Interviewer: A tyrosine flanked by glycines sits in a loop of this target, an ankyrin repeat domain-containing protein from the Terrabacteria group.

The target sequence is: MVTAAFWQACHGGQQRTAEYLLDKGADVDWIGYGSQTALDIARRSNADELVEWLRDRGARSSDEVQGN

The starting antibody Fv is: VH: EVQLVESGGDLVKPGGSLKLSCAASRFTFSKYEMSWVRQTPDKRLEWVATILYDGSETYYPDSVKGRFTISRDNAKNTLYLQMSSLRSEDTAMYYCARTWSTYLDYWGQGTSVTVSS VL: DVVMTQTPLSLPVSLGDQASISCRSSQSLTDSDGYSDLHWYLQKPGQSPKVLMYKASNRASGVSDRFSGSGSGTDFTLKISRVEAEDLGVYFCSQNWGPPMTFGAGTKLELK

Structure prediction before any mutation:
Amino acid sequence: MVTAAFWQACHGGQQRTAEYLLDKGADVDWIGYGSQTALDIARRSNADELVEWLRDRGARSSDEVQGN
Amino acid sequence: EVQLVESGGDLVKPGGSLKLSCAASRFTFSKYEMSWVRQTPDKRLEWVATILYDGSETYYPDSVKGRFTISRDNAKNTLYLQMSSLRSEDTAMYYCARTWSTYLDYWGQGTSVTVSS
Amino acid sequence: DVVMTQTPLSLPVSLGDQASISCRSSQSLTDSDGYSDLHWYLQKPGQSPKVLMYKASNRASGVSDRFSGSGSGTDFTLKISRVEAEDLGVYFCSQNWGPPMTFGAGTKLELK
């Protein structure tokens, strides 16, 4: 699934793959395993460039999406 | 504050089936991952199933895979656990729980399942 | 699967004692940012488990500052500076790095 693969790419810090999958229609704010969005997962991977790229695309943390 | 209320626990014979429910209230249920965790008579905790907020993915340990099915109805704010091919080792208190940032931030009161001849 | 090993399994105390509970994992639970996927739950007698600590060192809402968590990698510790009657029960550590989520066997904090 494009969205789940996008989330996994962000988990691995794989920015080129994440860019491709977002272009294919991945949901940037999908909440994956552990109640974590792609942005949350990218922060855990210490991938500063990926985090900035996600923010530029309007990515939100799970707090922002869930209203906490 | 978050409220989770499990129901459907019963005494069943080995090989039987049972469906547990968890009624959720006082939070936006459809935005949260949910899990079932059981506590066996020796008081150990064992994770049983997880379902993502949108129901798109489910996860199970090998001990229950193929026998248990977690599901959710986001319109009714209800989590389910369909259990089949029950064994004596499935005897436990079953809790539903909400996931936040990889931990289980709220737990229900539990519903008791006993599998006995 | 990540195995979680708690010691001791039983911890008899007097009220006012300092208490320390250990949790060891079979693989590292700490990411490159230094955050640890290690959580503590307390189950008081007759109650369901309730989150006590999350991400190793963060107290859940309403938890007394008598509780502190520490550790990284594979070794984690929960400390209670002064045990009160309300602290008695079973303490579980857990990890949820990815499925399967696993728990330690529990440490029963009980009066001598």

How are mutations judged?

Designer: Every effect rests on a model's assessment of a predicted interface, so structures and outcomes alike are computed, not measured. Numbering is sequential along each chain. Binder residues are marked heavy or light; the rest are the target's.

Interviewer: What does the first step, heavy Y53E with heavy T102S, do?

Designer: It is predicted to be damaging. Heavy Y53 in CDR-H2 lies against target W30 and I31, while heavy T102 in CDR-H3 shares a backbone hydrogen bond with G34. The variant cannot be placed reliably. Serine could keep a backbone bond, so I suspect the lost ring, though neither mutation is isolated.

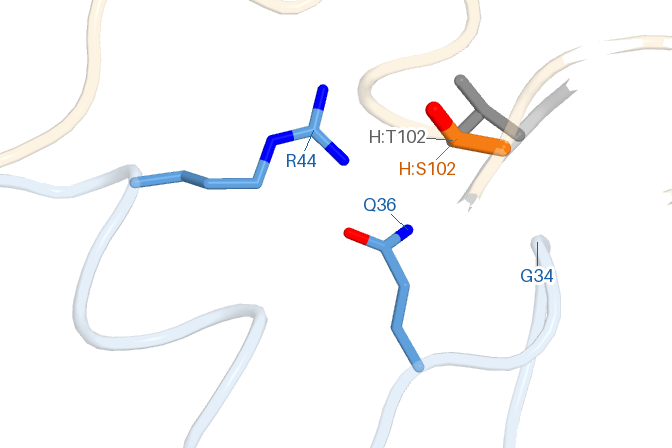
Heavy T102S is shown near target G34, Q36 and R44, with the old side chain gray, the new orange and target residues blue. Throughout, dashed lines are the polar contacts of just the one model drawn; some don't hold up in repeat predictions, and the text doesn't count them.

Interviewer: And heavy Y32F with light S32P?

Designer: The pair is predicted to be highly advantageous and enters the working design. In CDR-H1, phenylalanine gives up a hydrogen bond to N68 but rests against Q66 and N68. In CDR-L1, proline trades hydrogen bonds to the R44 and S45 backbone for packing against S45. Neighbouring light D33 gains a backbone bond to R44, so proline may help shape the loop.

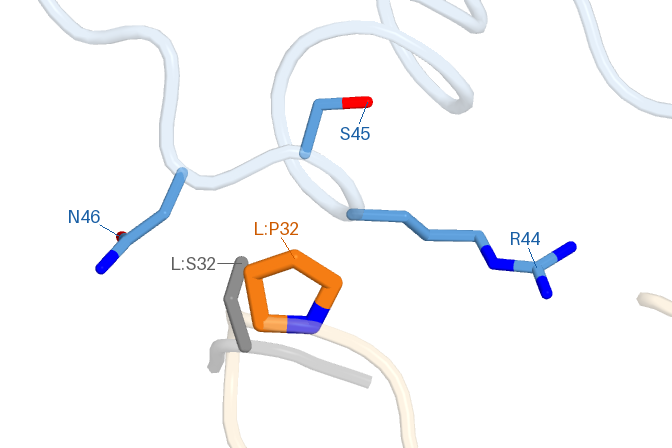
Light S32P is shown with target R44, S45 and N46.

Interviewer: What about light G98F?

Designer: Severely damaging, the model predicts. This CDR-L3 glycine only grazes target Y33, and the variant has no dependable placement. The loop may lack room for a ring, or need glycine's flexibility.

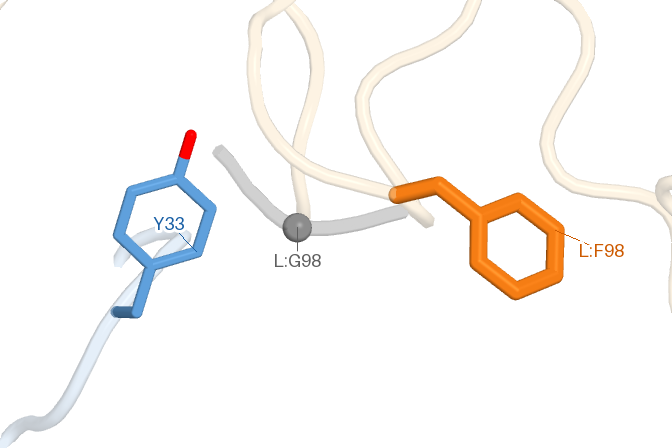
Light G98F is shown with target Y33.

Interviewer: Heavy E33M with heavy S101F?

Designer: That is predicted to be very damaging. Heavy E33 in CDR-H1 hydrogen-bonds to the backbone of G34 and S35, and heavy S101 pairs its backbone with G34. With the mutations, the binding geometry is uncertain. Hydrophobic side chains plausibly suit this polar backbone poorly.

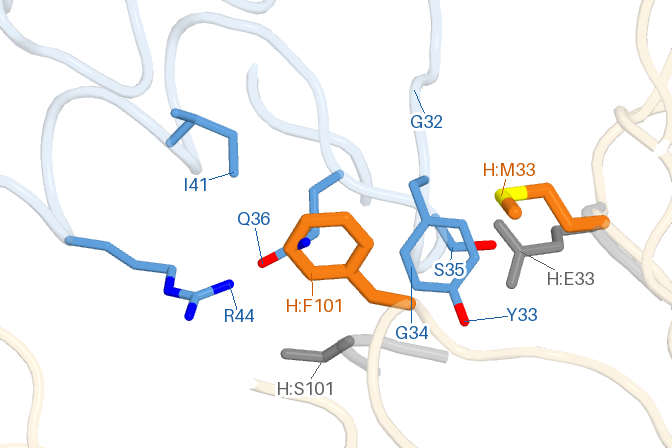
Heavy S101F and E33M are overlaid on the earlier pose, with target G32, Y33, G34, S35, Q36, I41 and R44.

Interviewer: How do heavy W100Q and light P32N fare?

Designer: They are predicted to be tolerated, with no real gain, so neither is kept. The CDR-H3 tryptophan covers S62, D63, Q66 and N68, whereas glutamine only skims the target. Asparagine retains proline's contact with S45 and adds a backbone bond to N46, which might offset the loss.

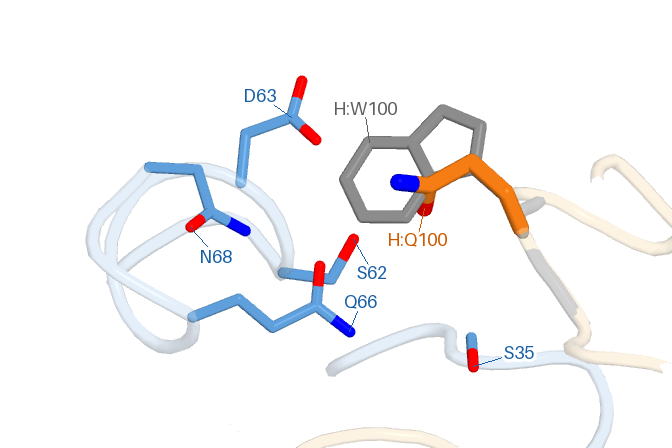
Heavy W100Q is shown with target S35, S62, D63, Q66 and N68.

Interviewer: And heavy E33Q alone?

Designer: It is predicted to be severely damaging. Glutamate's bonds to G34 and S35 give way to a complex the model cannot settle. Glutamine is similar in size but neutral, with a donor replacing one acceptor oxygen, so I infer that this backbone needs the carboxylate.

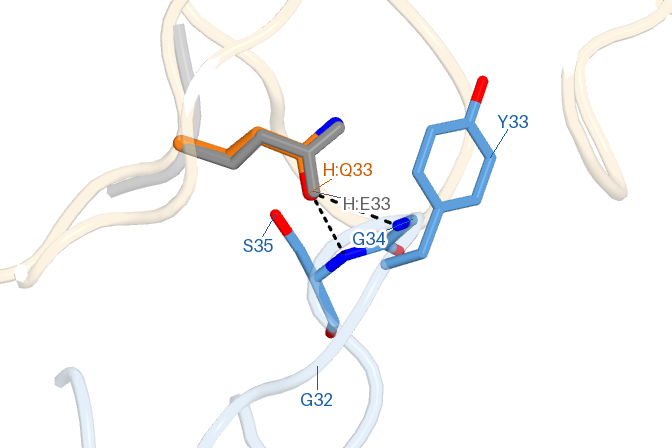
Heavy E33Q is shown with target G32, Y33, G34 and S35.

Interviewer: What of heavy K31H with heavy E33F?

Designer: The prediction is again very damaging, with no trustworthy pose. Heavy K31 ordinarily touches Q66 and bonds to it through its backbone. Histidine's share is unknown, since losing the glutamate at G34 and S35 could be enough.

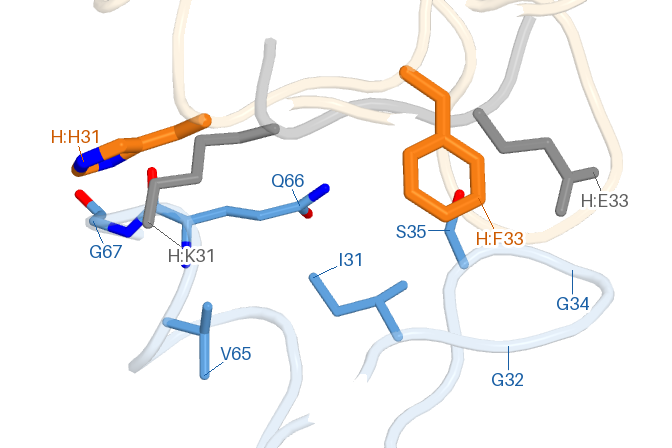
Heavy E33F and K31H are shown with target I31, G32, G34, S35, V65, Q66 and G67.

Interviewer: Heavy F32K with light N96I?

Designer: This step is predicted to be tolerated, leaving the working design unchanged. Lysine loses the ring's contact with N68 but hydrogen-bonds to Q66. In CDR-L3, isoleucine lies against target Y33 as asparagine does, and bonds to it through the backbone. Light P99 loses Y33 while light D33 gains a salt bridge to R44, so the changes may balance.

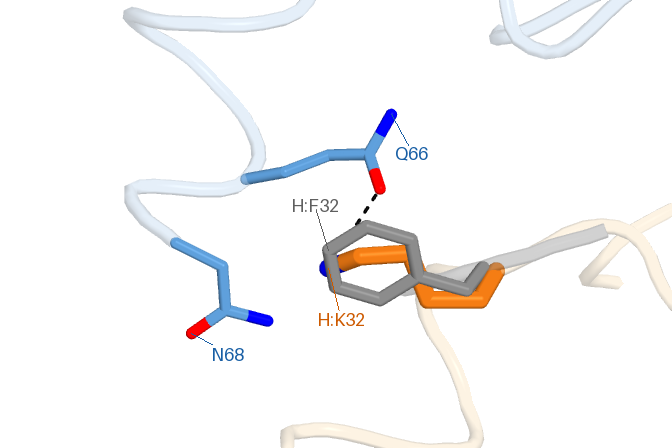
Heavy F32K is shown with target Q66 and N68.

Interviewer: What happens with heavy Y59S?

Designer: The mutation is predicted to be highly damaging. This CDR-H2 tyrosine leans on target Y33, and serine leaves the docking unresolved. It is probably too small to replace contact between two rings.

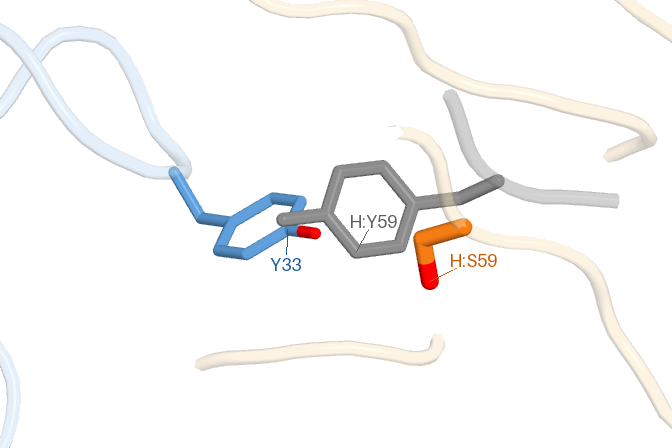
Heavy Y59S is shown with target Y33.

Interviewer: And heavy F32S with light D31S?

Designer: They are predicted to be advantageous, and both are carried forward. Heavy S32 hardly reaches Q66, where phenylalanine meets both Q66 and N68. Light S31 merely brushes R44, giving up aspartate's salt bridge, and heavy T99 loses its bond to S35. These contacts do not explain the gain.

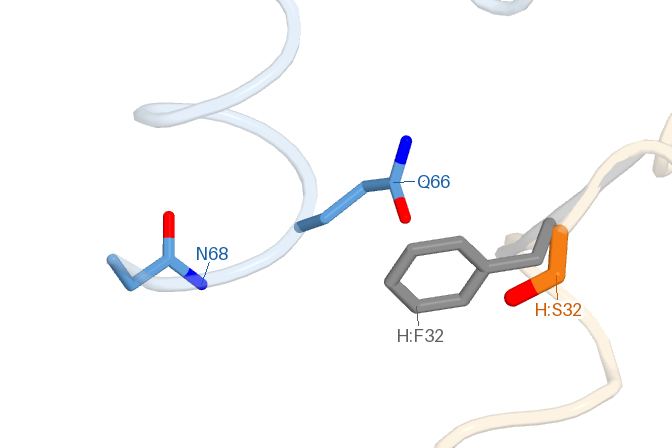
Heavy F32S is shown with target Q66 and N68.

Interviewer: Light N96W?

Designer: Very damaging, by prediction. Asparagine sits against target Y33 and hydrogen-bonds to it, while tryptophan makes only glancing contact with Y33 and G34. Since isoleucine is tolerated in a pair, bulk seems a likelier problem than lost polarity.

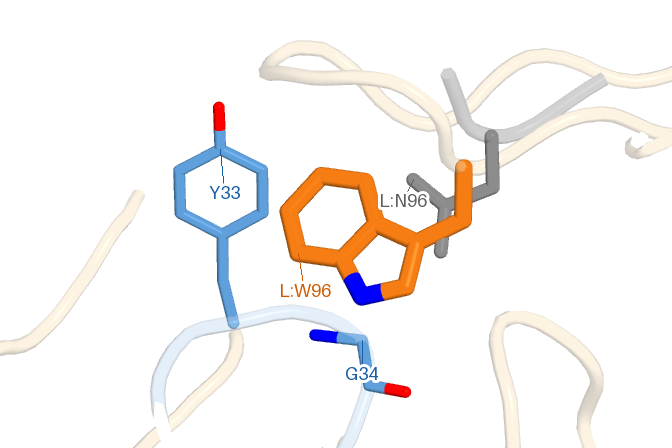
Light N96W is shown with target Y33 and G34.

Interviewer: How about heavy W100F?

Designer: It is predicted to be tolerated, but is not adopted. Tryptophan spans S62, D63 and Q66, and phenylalanine keeps only D63. Together with the glutamine result, this suggests that broad coverage of this helical patch matters little.

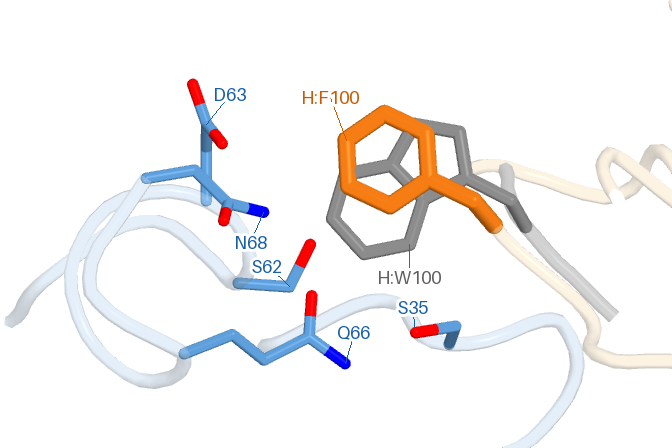
Heavy W100F is shown with target S35, S62, D63, Q66 and N68.

Interviewer: And light W97D?

Designer: That is predicted to be advantageous and joins the working design. The CDR-L3 tryptophan scarcely meets R44, whereas aspartate forms a salt bridge with it. Pairing a negative charge with the arginine likely accounts for the gain.

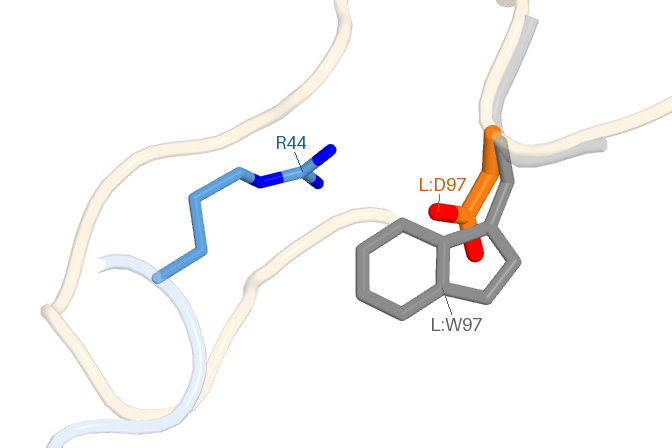
Light W97D is shown with target R44.

Interviewer: What does heavy D54M do?

Designer: It is predicted to be damaging. The CDR-H2 aspartate hydrogen-bonds to W30, and methionine offers only packing there. The salt bridge from light D37 to R44 also disappears, so either polar loss could contribute.

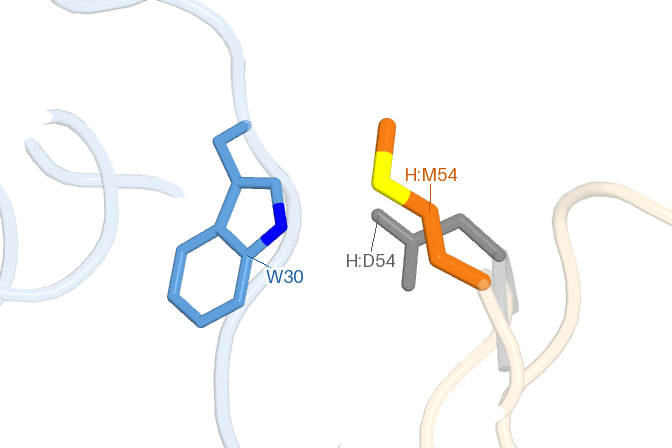
Heavy D54M is shown with target W30.

Interviewer: Light K55F with light P99Q?

Designer: Together they are predicted to be severely damaging. Light K55 in CDR-L2 puts a positive charge near R44, and light P99 rests on target Y33. No reliable arrangement emerges for the variant. Losing proline may outweigh any relief of repulsion, but the effects cannot be separated.

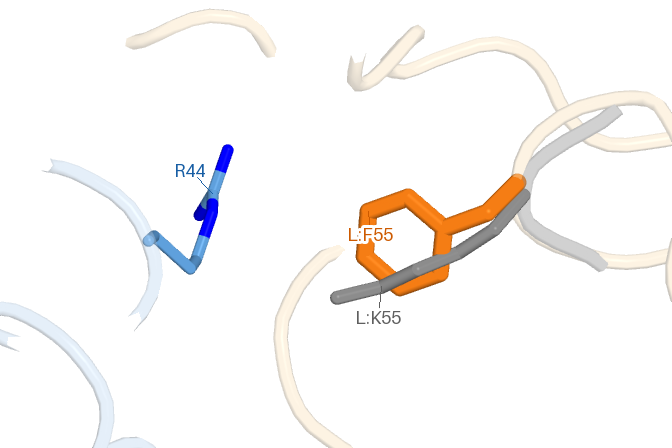
Light K55F is overlaid on the earlier pose, with target R44.

Interviewer: And heavy S32Y with light D97Q?

Designer: This step is predicted to be damaging. Tyrosine regains its contact with Q66 and hydrogen bond to N68, but glutamine loses the R44 salt bridge and finds no stable partner. That fits the charge mattering more, without proving it.

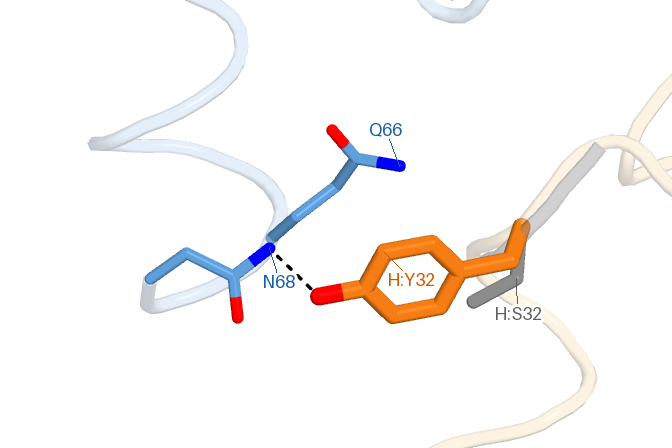
Heavy S32Y is shown with target Q66 and N68.

Interviewer: Which design comes out best?

Designer: The one carrying heavy Y32S and light D31S, S32P and W97D. Its interface is confidently modelled and predicted to be far better than the starting one.

Its sequence is: VH: EVQLVESGGDLVKPGGSLKLSCAASRFTFSKSEMSWVRQTPDKRLEWVATILYDGSETYYPDSVKGRFTISRDNAKNTLYLQMSSLRSEDTAMYYCARTWSTYLDYWGQGTSVTVSS VL: DVVMTQTPLSLPVSLGDQASISCRSSQSLTSPDGYSDLHWYLQKPGQSPKVLMYKASNRASGVSDRFSGSGSGTDFTLKISRVEAEDLGVYFCSQNDGPPMTFGAGTKLELK

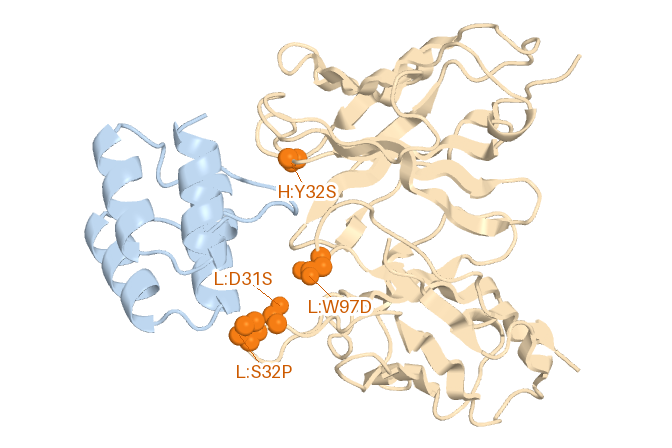
The final complex is shown with the target pale blue, the binder pale orange and side chains differing from the start as orange spheres.

Interviewer: So what does this target want from a binder?

Designer: The predictions favor a close fit to the target loop from W30 to S35. That means a carboxylate at heavy 33 for the G34 and S35 backbone, alongside backbone bonds from heavy 101 and 102. Around target Y33, they favor an aromatic at heavy 59, a modest side chain at light 96, glycine at light 98 and possibly proline at light 99. Target W30 appears to suit a hydrogen-bond acceptor at heavy 54 and probably a ring at heavy 53.

At R44, they favor aspartate at light 97, joined by light D37 and a hydrogen bond from light S31 in the final model. Proline at light 32 and serine at heavy 32 accompany gains, though neither is isolated, and heavy 100 is permissive. The changes to avoid, by these predictions, are neutralizing heavy E33, trimming heavy Y59 to serine and putting large rings at light 96 or 98.